The target is a bacterial transcriptional regulator of the XRE family.

Target sequence: MGLDMSSFGGAVASARKDKGMSQKELAAKIVKEDGQPITPQYLNDIEHDRRSPSSDHMIRQFIKVLEIKEEGVLYGLSGVLPEQDQKLVRRATPEKVDAAYVAFRKALKE

Starting antibody Fv, numbered sequentially along each chain: VH: QVQLVQSGAEVKKPGASVKVSCKASGYTFTSFNIHWVRQAPGQGLEWMGYIIIRKGKTKYNEKFKGKATMTSDTSASTAYMELSSLRSDDTAVYYCAREAQGNTALAYWGQGTTVTVSS VL: DIVMTQSPSTLSASVGDRVTITCKASQSVEDDLAWYQQKPGKAPKLLISDTSKLQSGVPSRFSGSGSGTEFTLTISSLQPDDFATYFCQQSYSTTQTFGQGTKLEIK

Structure prediction before any mutation:
């Protein structure tokens, strides 16, 4: 009954199954920036790690619809930084970004 | 605006190799797979496979396993396809293409790279 | 592999005609069917995705229909600019396949 932490697709699939949703039902609720839903085959590819989530917007849609509490883990599994964190990286000095990554790795090891 | 710009035409001898490039712009390169499609002279389109840019992982059409190698350089926003052990029947136009957002159709295409293999 | 078979292989028609191109799949591809137009010396252009979803910038005289194993591309009133080869493509399976193409020749 817990989130599958092996990959982004695995996490989405396990969360969807825990809510009793079909791929068709979930795909209809994940709405792109243009207002149109994703297709069930696109979602199937996401869940099987054959396609990558295309944007922060899409990841936020998955989190919201699936009510995923482990947001940081999902972003980590996606390989996408949240938009707000991307802004922080762009404004920081290279030295500060490097130090933040060292601290990040240290925190996860402990 | 999404753009895919491919390297120029190549003339090769049998047994050589060639590496075709596909430079992407106008979108987040790591967010979409890049597909490769070939078209021999006067023939239809053949799907060769794709690369999952974010992961560097590939899916090949079985017909092209061992012939084609798909790679990418995310720092240059560029995908590559290398063809090895060229034969005359590898003469074709090779296209790169990017998926549509949220479906599986190929919405954006490079201009094509002609590879000619002759003795 | 899913085999996509187009008919006819070549079609001759006059400006103003309604033309229909058929694509048959060897097994169900649900709605994961796209249509492309290719003019000589040019890359293919996506016309229709998901069986019937018209791409932005594509004239409304183009339409697609079908599901499962049989699909059609229709041009309601043929224009001189529509001279081209048309391809269907399934993306239901991870190994994607194109139809062999239909060459549309304007009389």
């Amino acid at each position: 009954m817990g989130l599958d932490m092996s990959s982004f697709g695995g996490a989405v699939a396990s969360a969807r199954k825990d809510k009793g949703m079909s791929q068709k039902e979930l795909a209809a609720k994940i709405v792109k920036e243009d207002g149109q839903p994703i297709t069930p085959q696109y979602l199937n590819d996401i869940e099987h790690d054959r396609r990558s989530p295309s944007s922060d917007h899409m990841i936020r849609q998955f989190i919201k619809v699936l009510e995923i509490k482990e947001e940081g883990v999902l972003y980590g599994l996606s390989g996408v930084l949240p938009e707000q964190d991307q802004k922080l990286v762009r404004r920081a000095t290279p030295e500060k970004v490097d130090a933040a990554y060292v601290a990040f790795r240290k925190a996860l090891k402990e | 605006q999404v753009q895919l710009v491919q390297s120029g035409a190549e003339v090769k001898k049998p047994g050589a190799s060639v590496k075709v490039s596909c430079k992407a712009s106008g979108y987040t390169f790591t967010s979409f797979n890049i597909h490769w499609v070939r078209q021999a002279p006067g023939q239809g389109l053949e799907w060769m496979g794709y690369i999952i840019i974010r992961k560097g992982k590939t899916k090949y059409n079985e017909k092209f396993k061992g012939k084609a190698t798909m790679t990418s350089d995310t720092s240059a926003s560029t995908a590559y396809m290398e063809l090895s052990s060229l034969r005359s029947d590898d003469t074709a136009v090779y296209y790169c293409a990017r998926e549509a957002q949220g479906n599986t159709a190929l919405a954006y295409w490079g201009q094509g790279t002609t590879v000619t293999v002759s003795s | 592999d899913i085999v996509m078979t187009q008919s006819p292989s070549t079609l001759s028609a006059s400006v103003g005609d309604r033309v229909t191109i058929t694509c048959k799949a060897s097994q169900s591809v649900e709605d994961d069917l796209a249509w492309y137009q290719q003019k000589p010396g040019k890359a293919p252009k996506l016309l229709i995705s998901d069986t019937s979803k018209l791409q932005s910038g594509v004239p409304s005289r183009f339409s697609g229909s079908g599901s499962g194993t049989e699909f059609t591309l229709t041009i309601s009133s043929l224009q001189p600019d529509d001279f081209a080869t048309y391809f269907c493509q399934q993306s239901y399976s991870t190994t994607q396949t194109f139809g062999q193409g239909t060459k549309l020749e304007i009389k």

All structures and effects on binding described here come from computation, and none has been measured in the laboratory.

## Variant 1: H:I52→N and H:K55→R

The paired edits H:I52→N and H:K55→R give a large predicted loss against the starting design, which serves as the baseline (H: and L: mark the antibody's heavy and light chains; target residues have no prefix). In the baseline CDR-H2, H:I52 rests against R50 and H:K55 forms a salt bridge with D49. The variant cannot be placed reliably on the target. Lost nonpolar packing or altered salt-bridge geometry could be responsible.

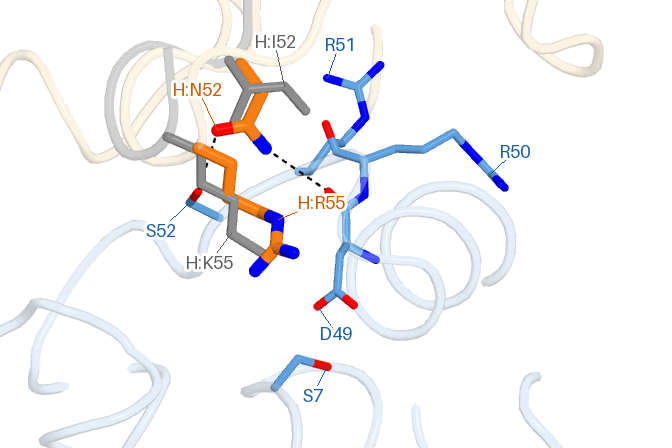
H:I52→N and H:K55→R near target D49, R50 and R51, with old side chains in gray, new ones in orange and target residues in blue. These views use one predicted model apiece and draw its polar contacts as dashes; some don't hold up in repeat predictions, and the text doesn't count them.

## Variant 2: H:Q101→E

H:Q101→E, in CDR-H3, is expected to enhance affinity greatly and enters the baseline. Glutamate keeps the backbone hydrogen bond and packing with K32, as well as the hydrogen bond to S54. It gives up a hydrogen bond to E33 but adds packing against S54 and M58, and L:K53 no longer sits near the like-charged K32. A closer fit and a better charge balance around K32 probably both contribute.

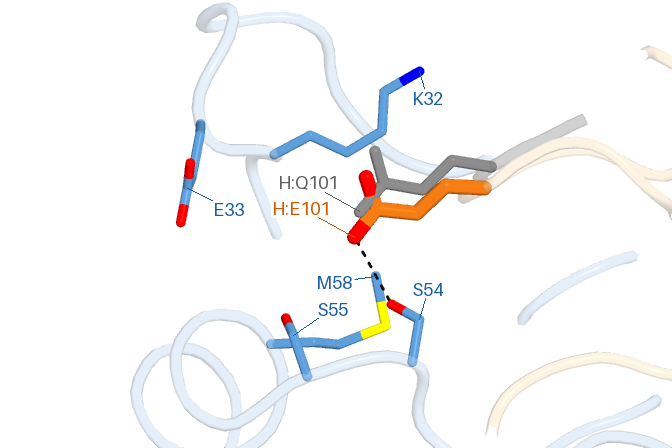
H:Q101→E with target K32, E33, S54 and M58.

## Variant 3: H:E99→W and H:T104→Y

With H:E99→W and H:T104→Y, the antibody is predicted to bind far worse than the baseline. Both original CDR-H3 residues lie against R51, with H:E99 forming a salt bridge to it and H:T104 also touching Q41. No dependable binding geometry emerges, which suggests that the space around R51 cannot take both aromatic rings.

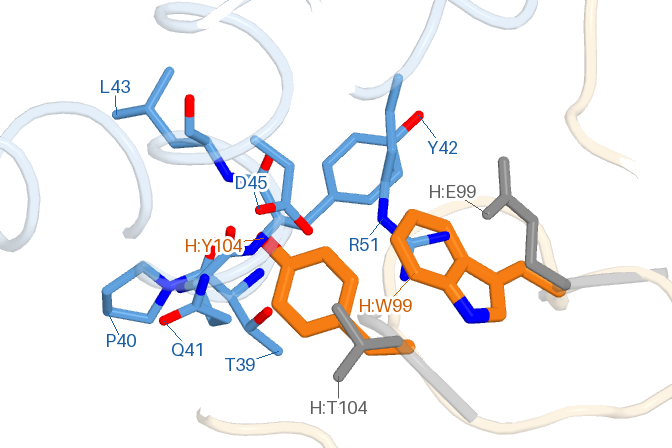
H:E99→W and H:T104→Y overlaid on the earlier design's pose, with target Q41, Y42, D45 and R51.

## Variant 4: L:Y92→L

L:Y92→L leaves predicted affinity essentially unchanged, and the baseline keeps tyrosine. Either residue at this CDR-L3 position only grazes Q41, so the aromatic ring appears to contribute little that leucine cannot.

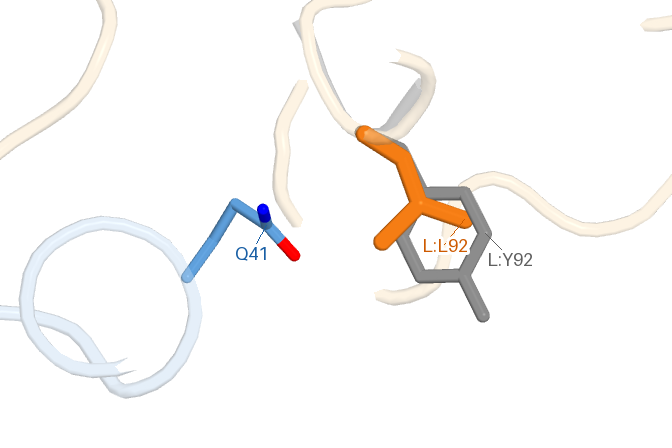
L:Y92→L beside target Q41.

## Variant 5: H:E101→W

The predicted effect of H:E101→W is strongly negative. The baseline glutamate fits among K32, S54 and M58 and makes hydrogen bonds with the first two, whereas the tryptophan variant has no well-defined placement. Indole is probably too bulky for a site that accepts the slimmer, polar glutamine and glutamate.

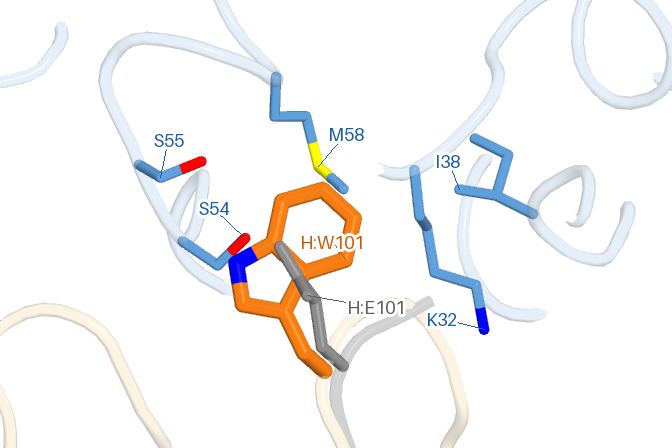
H:E101→W overlaid on the earlier design's pose, with target K32, S54 and M58.

## Variant 6: H:G102→F

H:G102→F comes out far behind in the prediction. This CDR-H3 glycine forms a backbone-to-backbone hydrogen bond with T39, and with phenylalanine the complex cannot be modelled with confidence. Glycine permits close approach and unusual backbone angles, so a large side chain may obstruct the pairing or distort the loop.

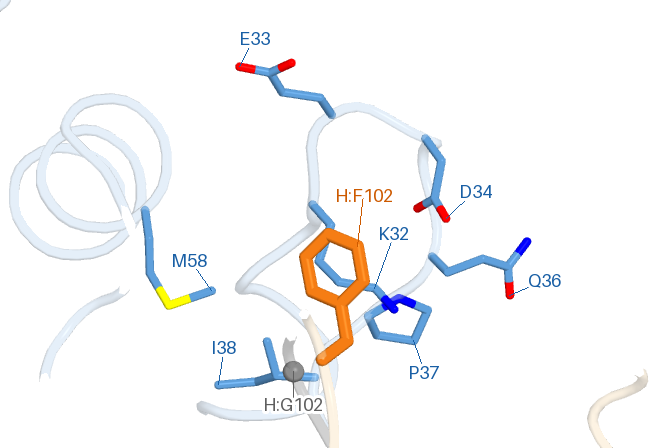
H:G102→F overlaid on the earlier design's pose, with target K32, Q36, P37 and I38.

## Variant 7: L:S91→Y and L:Y92→N

Together, L:S91→Y and L:Y92→N are expected to reduce affinity sharply. Both CDR-L3 positions have only marginal contact with Q41 in the baseline, yet the variant yields no reliable bound arrangement. Crowding by the new tyrosine is plausible, since L:Y92 tolerates replacement by leucine, but an effect of the asparagine cannot be excluded.

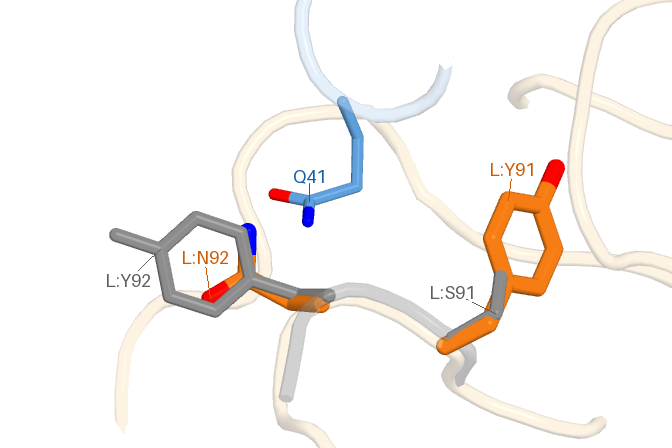
L:S91→Y and L:Y92→N overlaid on the earlier design's pose, with target Q41.

## Variant 8: L:D32→N

L:D32→N, in CDR-L1, brings a predicted gain and is carried forward. Aspartate and asparagine both sit against Q41, so the contacts do not explain the difference. One possibility is that a neutral amide is less costly to shield from water than a carboxylate beside this uncharged target residue.

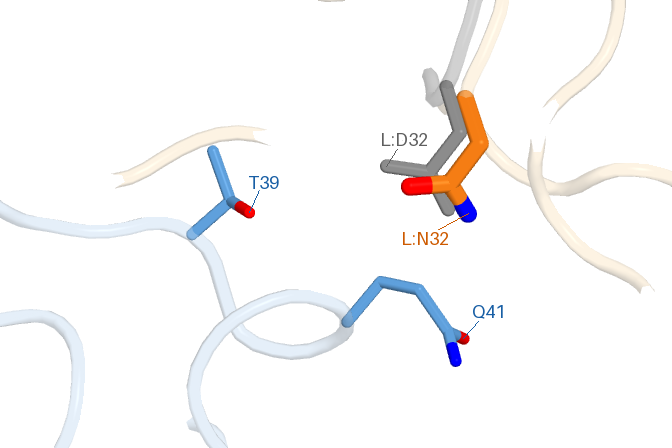
L:D32→N with target T39 and Q41.

## Variant 9: H:S31→N

H:S31→N comes out about level with the baseline in the prediction and is not retained. Like serine, asparagine at this CDR-H1 position touches S54 and hydrogen-bonds to its backbone. Elsewhere, H:R54 loses its packing against S52 and its hydrogen bond to the P53 backbone, with no evident net cost.

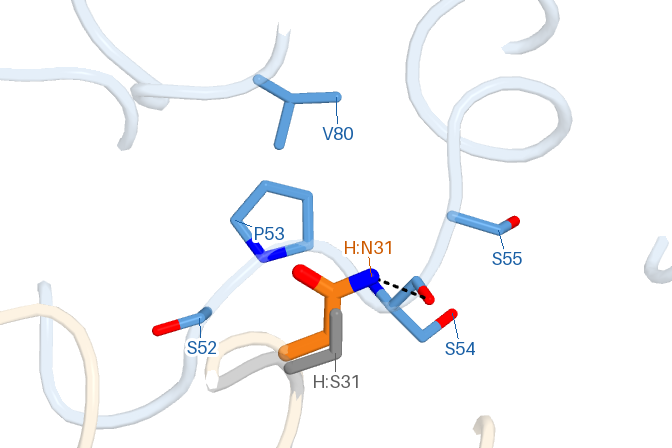
H:S31→N with target S52, P53 and S54.

## Variant 10: H:T104→Y

On its own, H:T104→Y produces a large predicted loss. The compact threonine nestles against Q41 and R51, while the tyrosine variant lacks a trustworthy docked structure, probably because the ring does not fit. This edit could therefore account for the result of variant 3, leaving the separate effect of H:E99→W unknown.

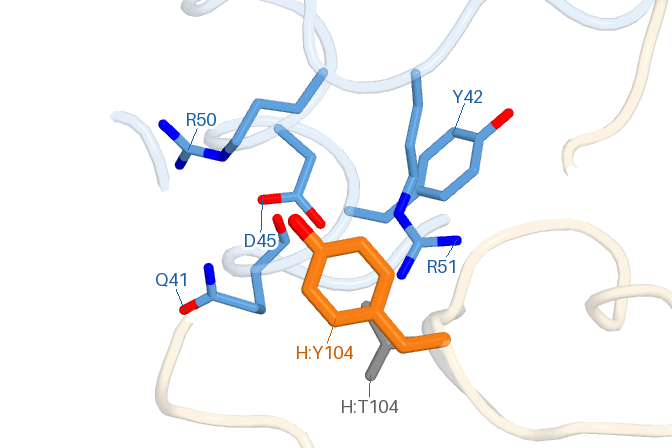
H:T104→Y overlaid on the earlier design's pose, with target Q41, Y42, D45 and R51.

## Variant 11: H:S31→D

The H:S31→D variant is predicted to bind worse than the baseline. Aspartate still touches S54 but loses the hydrogen bond to its backbone, and the packing of H:E101 against S54 and of L:T94 against R50 also disappears. Serine and asparagine side chains can donate a hydrogen bond and aspartate cannot, which may explain the ranking. Its charge might also disturb H:E101, which shares S54 as a partner.

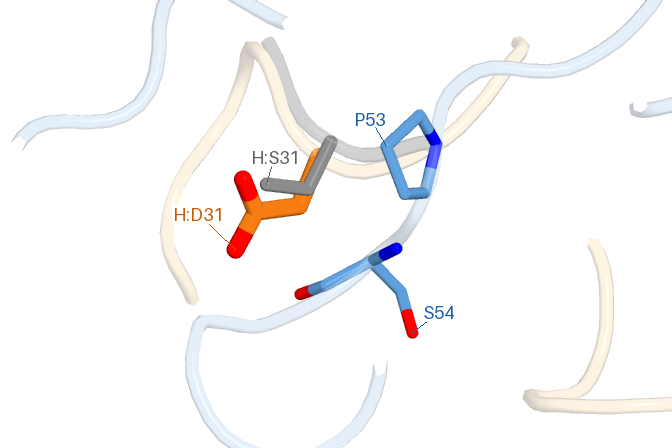
H:S31→D with target P53 and S54.

## Variant 12: H:N103→S

For H:N103→S, in CDR-H3, the predicted effect is negative. Both residues make only glancing contact with T39, Y42 and R51, so the local contacts offer no clear cause. L:T94 loses its packing against R50, which may reflect a small shift in how the antibody sits.

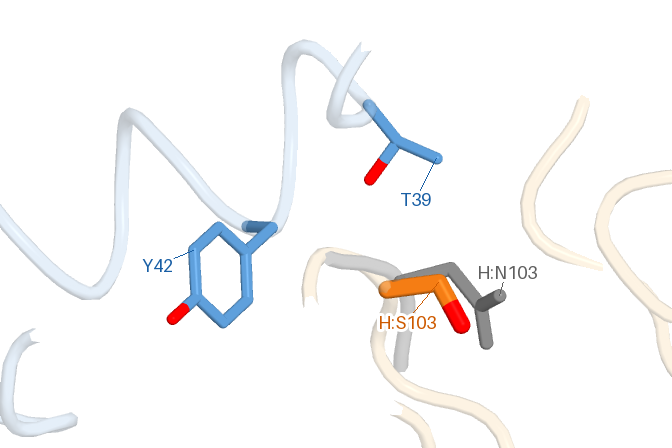
H:N103→S with target T39 and Y42.

## Variant 13: H:N103→V

H:N103→V is expected to reduce affinity, so asparagine stays. Valine presses against T39 more closely than the baseline residue does, but H:E101 loses its packing against S54. With both a small polar and a branched nonpolar replacement falling behind, asparagine may matter mainly for the shape of the loop.

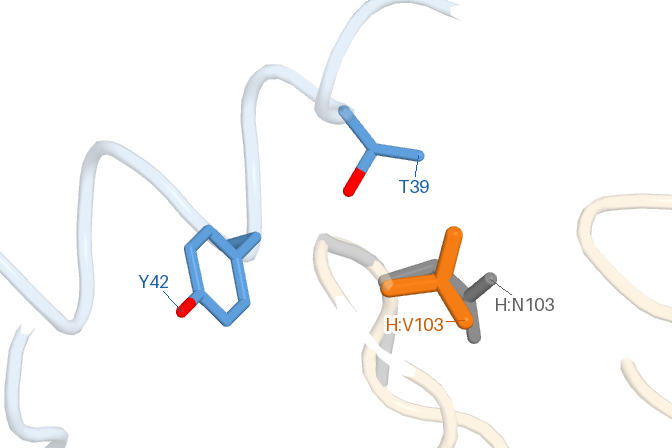
H:N103→V with target T39 and Y42.

## Variant 14: L:Q96→Y

L:Q96→Y comes out ahead in the prediction and joins the baseline. Glutamine at this CDR-L3 position scarcely reaches R51, whereas tyrosine forms a hydrogen bond with it. The longer, rigid side chain probably spans the gap and presents its hydroxyl to the arginine.

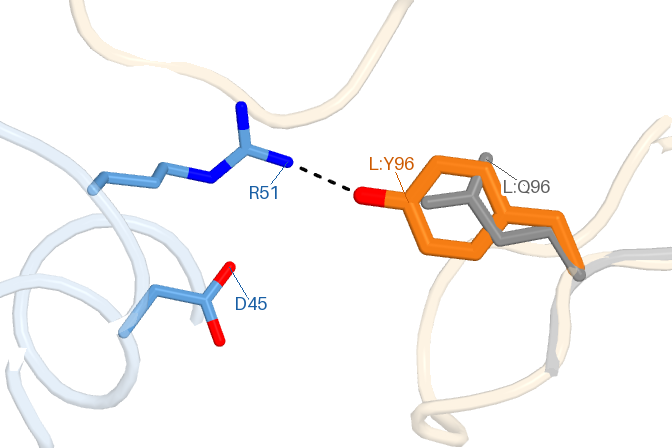
L:Q96→Y with target D45 and R51.

## Variant 15: L:S91→T

The predicted effect of L:S91→T is neutral, and serine is kept. Each residue only brushes Q41. An extra methyl group is evidently tolerated, although that does not imply room for the tyrosine of variant 7.

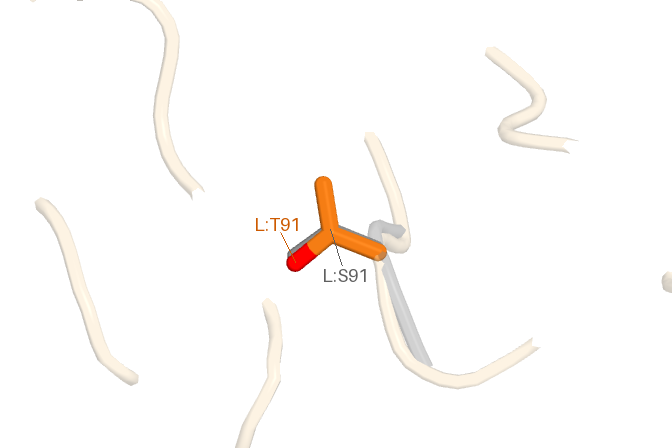
L:S91→T, with no target residue near enough to be drawn.

## Variant 16: H:T30→Q and H:E99→Q

The variant combining H:T30→Q and H:E99→Q is predicted to bind better and becomes the baseline. H:Q30, in CDR-H1, has as little contact with S52 as threonine does. H:Q99 stays packed against R51 and replaces the salt bridge with a hydrogen bond. R51 also gains a hydrogen bond with the H:A100 backbone, while losing its packing with H:T104 and its bond to L:Y96.

Farther away, H:R54 exchanges a hydrogen bond to the P53 backbone for one to the G79 backbone, and H:E101 regains packing against M58. The rearrangement around R51 suggests a role for H:Q99, but neither edit is tested alone, so the gain belongs to the pair.

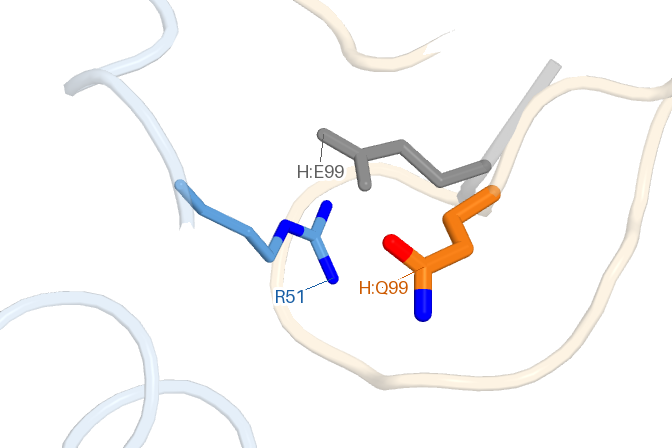
H:E99→Q beside target R51.

## The resulting design and the target's preferences

Variant 16 is the best design overall and is predicted to bind far better than the start, with a confidently modelled interface. It carries H:T30→Q, H:E99→Q, H:Q101→E, L:D32→N and L:Q96→Y.

Final sequence: VH: QVQLVQSGAEVKKPGASVKVSCKASGYTFQSFNIHWVRQAPGQGLEWMGYIIIRKGKTKYNEKFKGKATMTSDTSASTAYMELSSLRSDDTAVYYCARQAEGNTALAYWGQGTTVTVSS VL: DIVMTQSPSTLSASVGDRVTITCKASQSVEDNLAWYQQKPGKAPKLLISDTSKLQSGVPSRFSGSGSGTEFTLTISSLQPDDFATYFCQQSYSTTYTFGQGTKLEIK

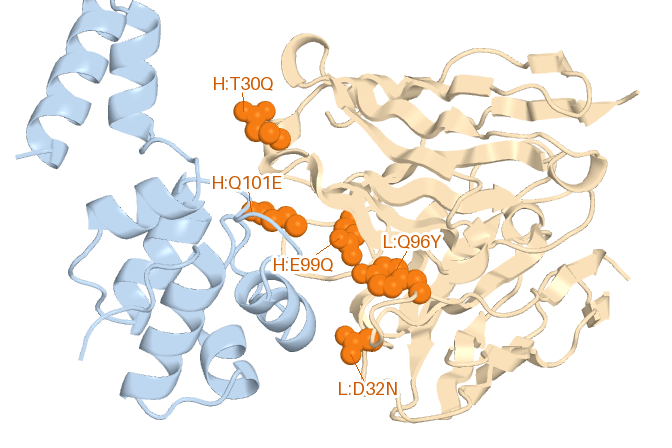
The whole final complex, with the target in pale blue, the antibody in pale orange and side chains that differ from the start as orange spheres.

The predictions favor a closely fitted, polar CDR-H3 at the center of the interface. Glutamate at H:101, set against K32, S54 and M58, gives the largest predicted gain. Glycine at H:102 pairs with the T39 backbone, asparagine at H:103 outranks serine and valine, and a compact threonine at H:104 suits Q41. R51 does not appear to require a salt bridge, since the final model holds it through H:Q99 and the backbones of H:A100 and H:N103.

Around this core, the favored design keeps H:N33, H:I52 and L:T94 at R50, H:K55 opposite D49, and H:R54 at the S78 and G79 backbones, although none of these is varied alone. Neutral polar side chains are preferred to aspartate at H:31 and L:32. Tyrosine outranks glutamine at L:96, though its hydrogen bond to R51, like that of H:S31 to S54, is absent from the final model.

The predictions argue most clearly against aromatic bulk at H:101, H:102 and H:104. They also disfavor H:I52→N with H:K55→R and L:S91→Y with L:Y92→N, so even positions with little direct contact call for care when size and polarity change.